A minibinder against N-acetylglutamate synthase

The starting design was a 76-residue minibinder that laid its second and third helices against strands and loops of N-acetylglutamate synthase. All structures and effects on binding described here were computed, not measured.

Target sequence: MNYNNKKFKPVQNSENGETTEETIFEYKQIDNILTSEYKGGQIIKGHLIGLVDENGNIEMRYHQVNEKGQLMTGICYSKPEILENEKIRLHERWEWTSGDMSSGNSILEEL

Starting design: LTERDLEIITEIVDEVMDELKNEDYDDDTFFAAGDRIRQILKERGYDLEEDSKRELYLRYKRRFAALAARQALANQ

Predicted starting complex, target first:
Amino acid sequence: MNYNNKKFKPVQNSENGETTEETIFEYKQIDNILTSEYKGGQIIKGHLIGLVDENGNIEMRYHQVNEKGQLMTGICYSKPEILENEKIRLHERWEWTSGDMSSGNSILEEL
Amino acid sequence: LTERDLEIITEIVDEVMDELKNEDYDDDTFFAAGDRIRQILKERGYDLEEDSKRELYLRYKRRFAALAARQALANQ
């Protein structure tokens, strides 16, 4: 699966997350290496890098500056679901590696 | 960390790990239990500071990782 130039919008996130539906992720992918720069919600500026496996699963590391001026980091695991219209829904489980170290989950949908 | 915070941390980790004792220690279980910890803090009104929450989740993650490793060895 190739995510290059695909855009995703969060449609659900745990309350301890920093994204909202305004946080648009545009992915770039070369081979199995995926990247994105993003902003919106509580996020002033964010960046992630990830590895895409044979089934389209993504293991990501992210870092971002939030509206409180804090530098937040985390790990995210993303699993794709192919919808009937051929759009992708991403089921994400994430954990903070800074701050309170809590975990959460989110759902993104392809625009 | 205060002694009271450590008692709360121990209570929650022990309770959550006991709830998991017969589970497969996979990623789905890991994240569900992490979410359960968040629910317990909210339900019981525990108002832990960031440092105490950090210790709570780190202890949970370490205990989960140890059980997952033991289960993987037992399944070989």

On binder helix 2, F31 rested against target Y77, R93, W94 and S103, while D28 and R38 formed salt bridges with target R93 and E15, respectively. On helix 3, E50, K53, R54, Y57 and K61 lined the target loop from G99 to S102. Each variant was compared with its parent, the best design up to that point.

Substituting F to G at position 31 and Y to F at position 57 greatly reduced predicted engagement. The binder could no longer be placed reliably. Glycine removed the ring lying across the target strands, and phenylalanine removed the hydroxyl from a ring beside target M101 and S102. The first loss seems more serious, but the two were not separated.

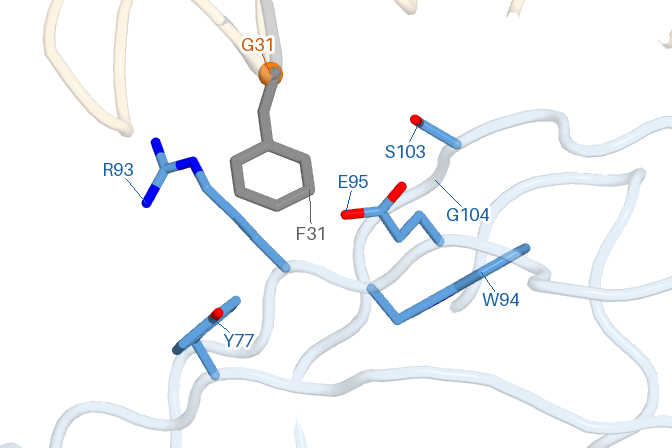
F to G at position 31, overlaid on the parent's pose, with the old side chain gray, the new one orange and target residues including Y77, R93 and W94 blue. Each close-up shows one of several predicted models, with close polar atoms joined by dashes; the discussion ignores those that don't recur across predictions.

The variant with D to E at position 28 and E to S at position 50 was predicted to bind about as well as the parent, which was retained. E28 paired with target K79 instead of R93, and the short serine only grazed target G99 and D100. New contacts from binder F31, R38 and K61 may have compensated.

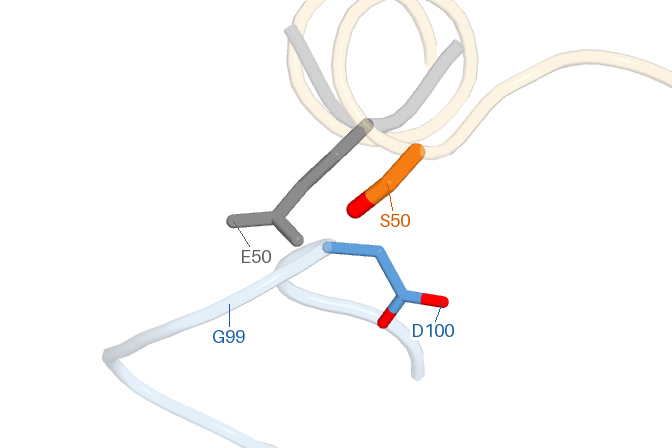
E to S at position 50, beside target G99 and D100.

For G to L at position 34, the computed outcome was a decline. This helix 2 glycine had made no steady target contact, and the variant's placement was uncertain. A bulky side chain may have crowded the nearby target strand.

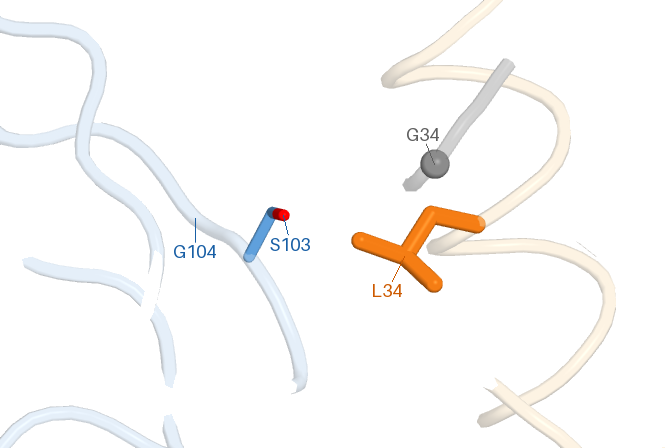
G to L at position 34, near target S103 and G104.

Changing R to H at position 38 left modelled engagement comparable, and the parent stayed. Histidine gave up the salt bridge to target E15 and the packing against N16, but still touched E15 and hydrogen-bonded to it. That polar contact apparently sufficed.

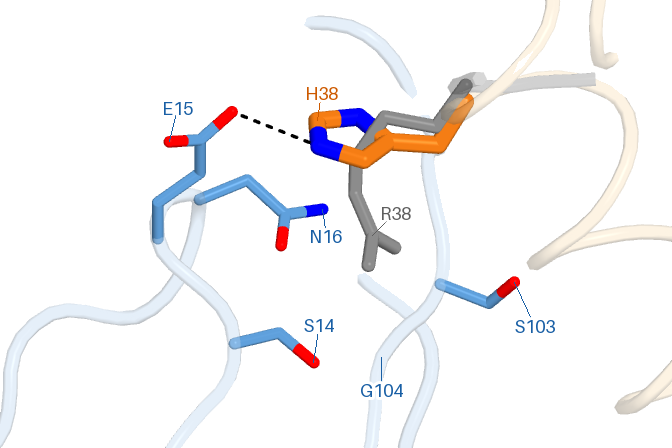
R to H at position 38, with target S14, E15 and N16.

With R to D at position 38 and Y to S at position 57, the variant was predicted to be a much weaker binder. No dependable pose emerged. Aspartate put a negative charge near target E15, and serine removed the ring against target M101 and S102. Either could have been responsible.

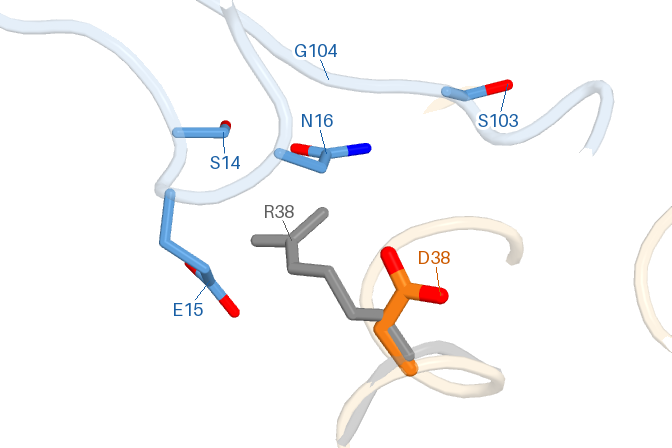
R to D at position 38, overlaid on the parent's pose near target E15 and N16.

Substituting R to E at position 54 brought a steep decline in computed binding. Arginine had hydrogen-bonded to the backbone of target G99 and leaned on M101, whereas the variant had no clear placement. Glutamate cannot donate that bond and may have been repelled by target D100.

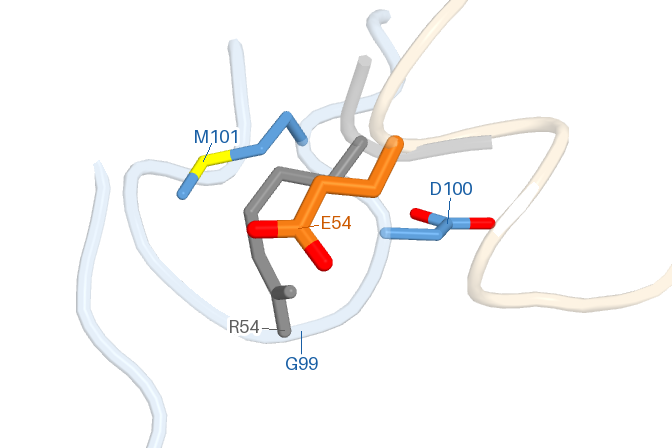
R to E at position 54, with target G99, D100 and M101.

Changing K to I at position 61 sharply reduced predicted engagement. Lysine had formed a salt bridge with target E95 and a hydrogen bond to the backbone of M101. Isoleucine can make neither, which probably explains why the complex was not modelled with confidence.

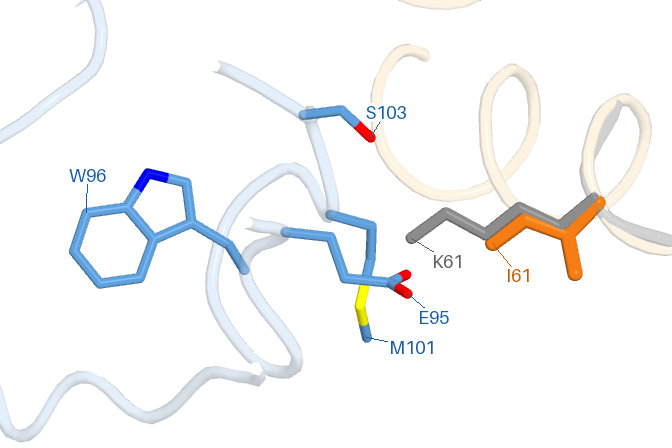
K to I at position 61, overlaid on the parent's pose near target E95, W96 and M101.

The variant carrying F to Y at position 30 and K to N at position 53 was expected to bind far more weakly. Its pose was unresolved. F30 had only brushed target E95 and S103, while K53 had lain against target D100. Losing a positive charge there may have mattered, though neither substitution was tested alone.

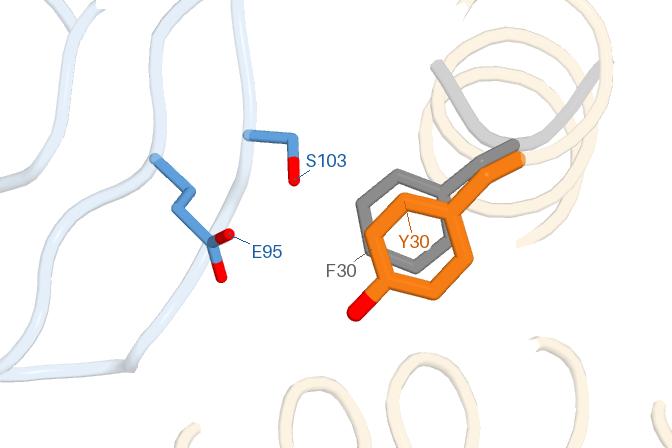
F to Y at position 30, overlaid on the parent's pose near target E95 and S103.

For D to P at position 35, modelled binding declined. Aspartate had hardly touched target N105, so lost contact does little to explain the variant's uncertain placement. Proline lacks a backbone amide hydrogen and may have distorted helix 2.

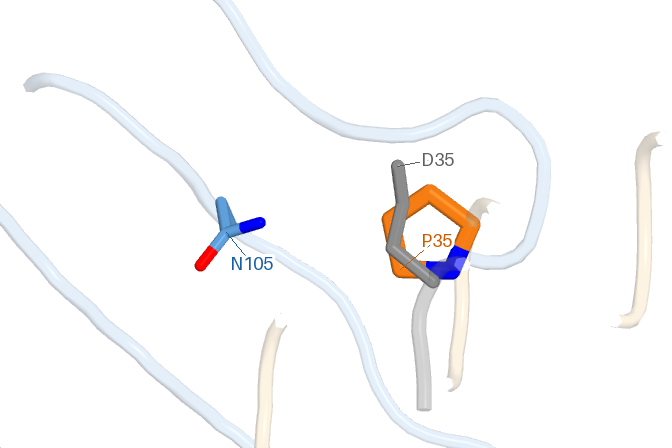
D to P at position 35, near target N105.

Substituting D to R at position 27 greatly improved predicted engagement, and this variant became the parent. Aspartate had made no steady contact from helix 2, but the longer arginine reached target Y77, whose ring offers a good surface for a flat, positively charged group. Binder R38 also gained a hydrogen bond to target S14, and K61 one to the backbone of target W96.

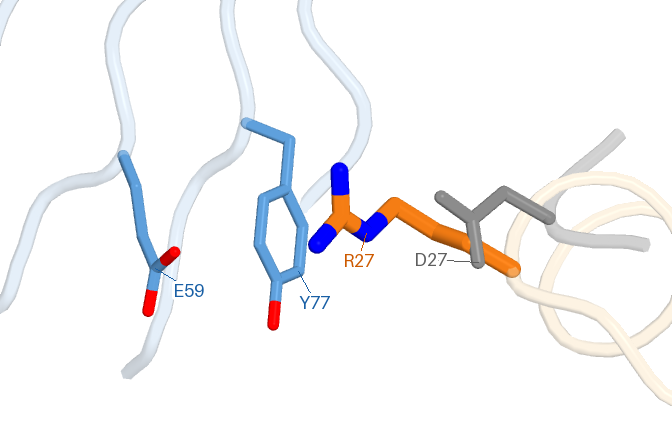
D to R at position 27, with target E59 and Y77.

Against this new parent, K to I at position 53 gave a much weaker predicted binder. Isoleucine still lay against target D100, and binder F31 gained contact with target E95, so packing did not explain the drop. Lost charge attraction or isoleucine's beta-branched shape in helix 3 might have contributed.

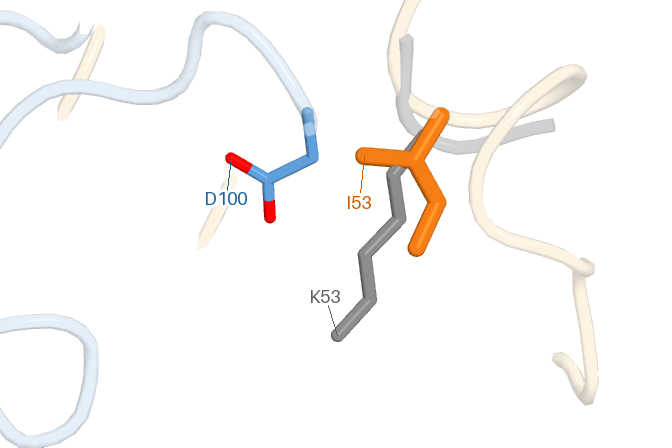
K to I at position 53, beside target D100.

For K to Y at position 53, the computed outcome was a large decline. Lysine's contact with target D100 gave way to an unreliable pose. A bulky, neutral ring may have fitted poorly against this acidic loop.

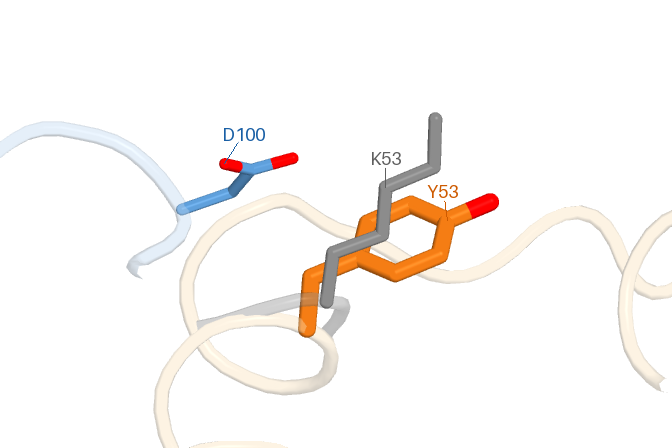
K to Y at position 53, beside target D100.

Combining A to G at position 33 with Y to N at position 57 improved modelled engagement, and both were carried forward with R27. Position 33 had no steady target contact before or after. N57 kept the packing against target M101 and S102 and added a hydrogen bond to the backbone of D100, although binder R38 lost its bond to target S14. The amide's new bond is a plausible cause, but it was not isolated.

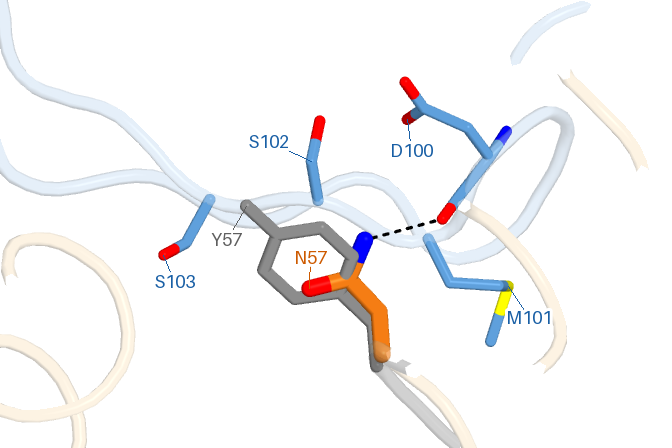
Y to N at position 57, with target D100, M101 and S102.

The variant with R to Y at position 38 was predicted to be weaker than this parent. Arginine, by now hydrogen-bonded to the backbone of target S103, was replaced by a tyrosine bonded to target E15. Since histidine had been tolerated earlier, the larger ring may have mattered more than the lost charge.

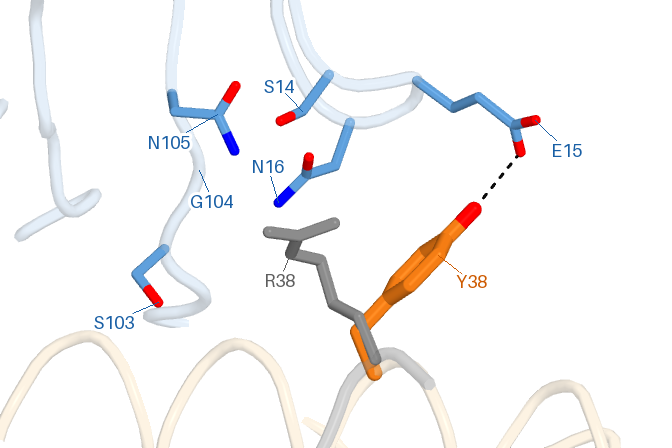
R to Y at position 38, with target E15, N16 and S103.

Pairing F to Y at position 30 with K to L at position 53 produced essentially no change in computed binding, and neither was kept. Y30 still rested on target E95 and added a hydrogen bond to it, while leucine maintained contact with target D100. Lysine was therefore not indispensable here. Leucine may have suited the helix better than earlier replacements, or the new bond and different parent may have offset a loss.

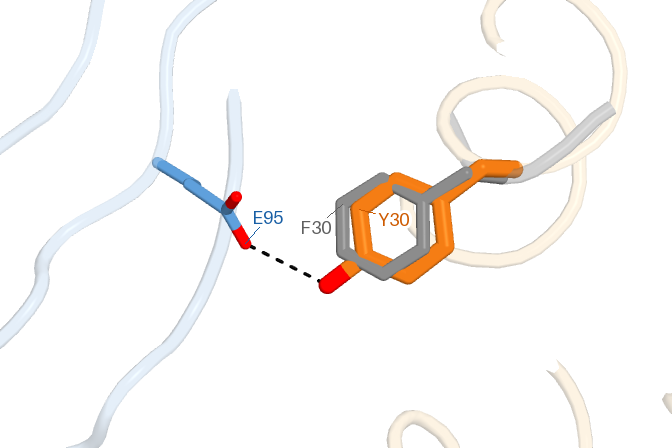
F to Y at position 30, beside target E95.

Changing F to W at position 30 left predicted engagement comparable, so the parent was retained. The indole kept the packing against target E95 and hydrogen-bonded to it, but binder K61 lost its bond to target W96 and its packing against M101. Gain and loss may have cancelled.

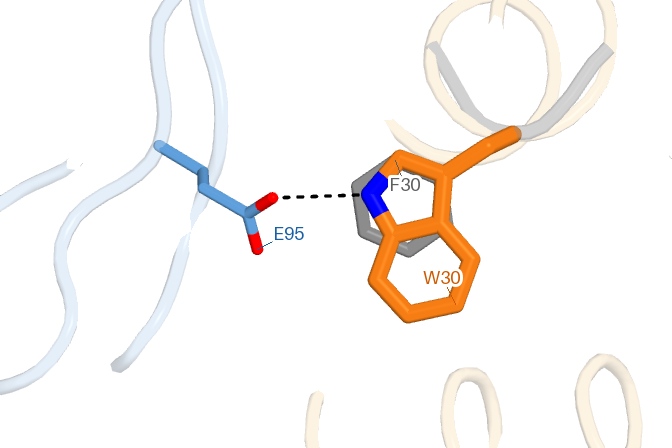
F to W at position 30, beside target E95.

With D to E at position 28 and G to L at position 34, the variant was expected to be the weaker binder. E28 lost the salt bridge to target R93 and found no steady partner. Leucine pressed against target S103, which glycine had only skimmed, and binder N57 lost contact with target S102, suggesting that the added bulk shifted the fit.

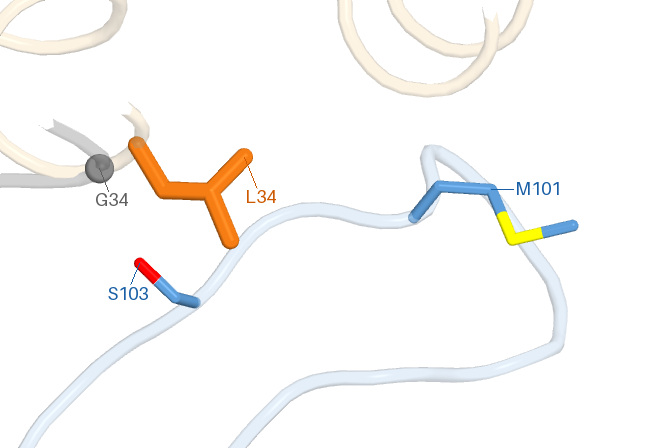
G to L at position 34, with target M101 and S103.

For D to E at position 28 alone, modelled binding was about unchanged, and the parent stayed. The longer acid again traded target R93 for K79. This pointed to L34 as the main liability in the preceding pair.

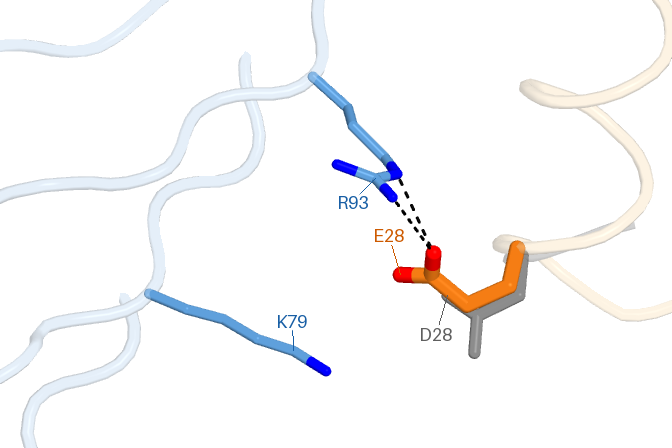
D to E at position 28, with target K79 and R93.

The best design overall carried D to R at position 27, A to G at position 33 and Y to N at position 57. It was predicted to bind far better than the start, with a confidently modelled interface.

Final design: LTERDLEIITEIVDEVMDELKNEDYDRDTFFAGGDRIRQILKERGYDLEEDSKRELNLRYKRRFAALAARQALANQ

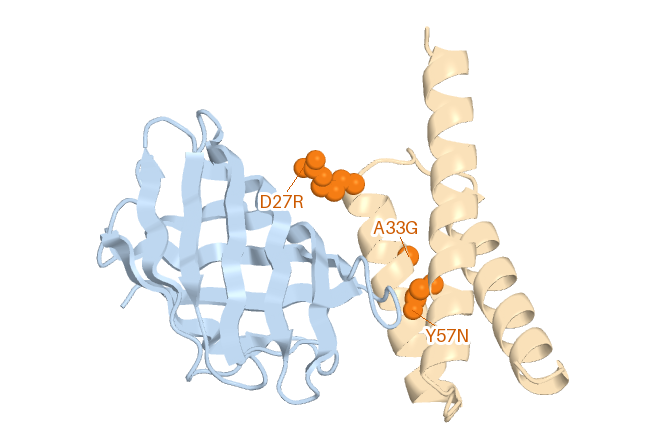
The whole final complex, with the target pale blue, the binder pale orange and side chains that differ from the start as orange spheres.

On binder helix 2, the predictions favored arginine at 27 and phenylalanine at 31, both against target Y77 and R93. Either acid served at 28, and position 30 accommodated tryptophan as well as phenylalanine beside target E95. Position 34 fared better as glycine than leucine, and 38 suited arginine or histidine. Proline at 35 and tyrosine at 38 were disfavored.

On helix 3, the predictions favored side chains that hydrogen-bond to the target loop's backbone and complement the nearby acids: arginine at 54, lysine at 61 and, in combination with G33, asparagine at 57. Lysine was the safest choice at 53, where leucine was tolerated alongside Y30. The substitutions to avoid on this helix were isoleucine or tyrosine at 53, an acid at 54 and isoleucine in place of the charged tip at 61.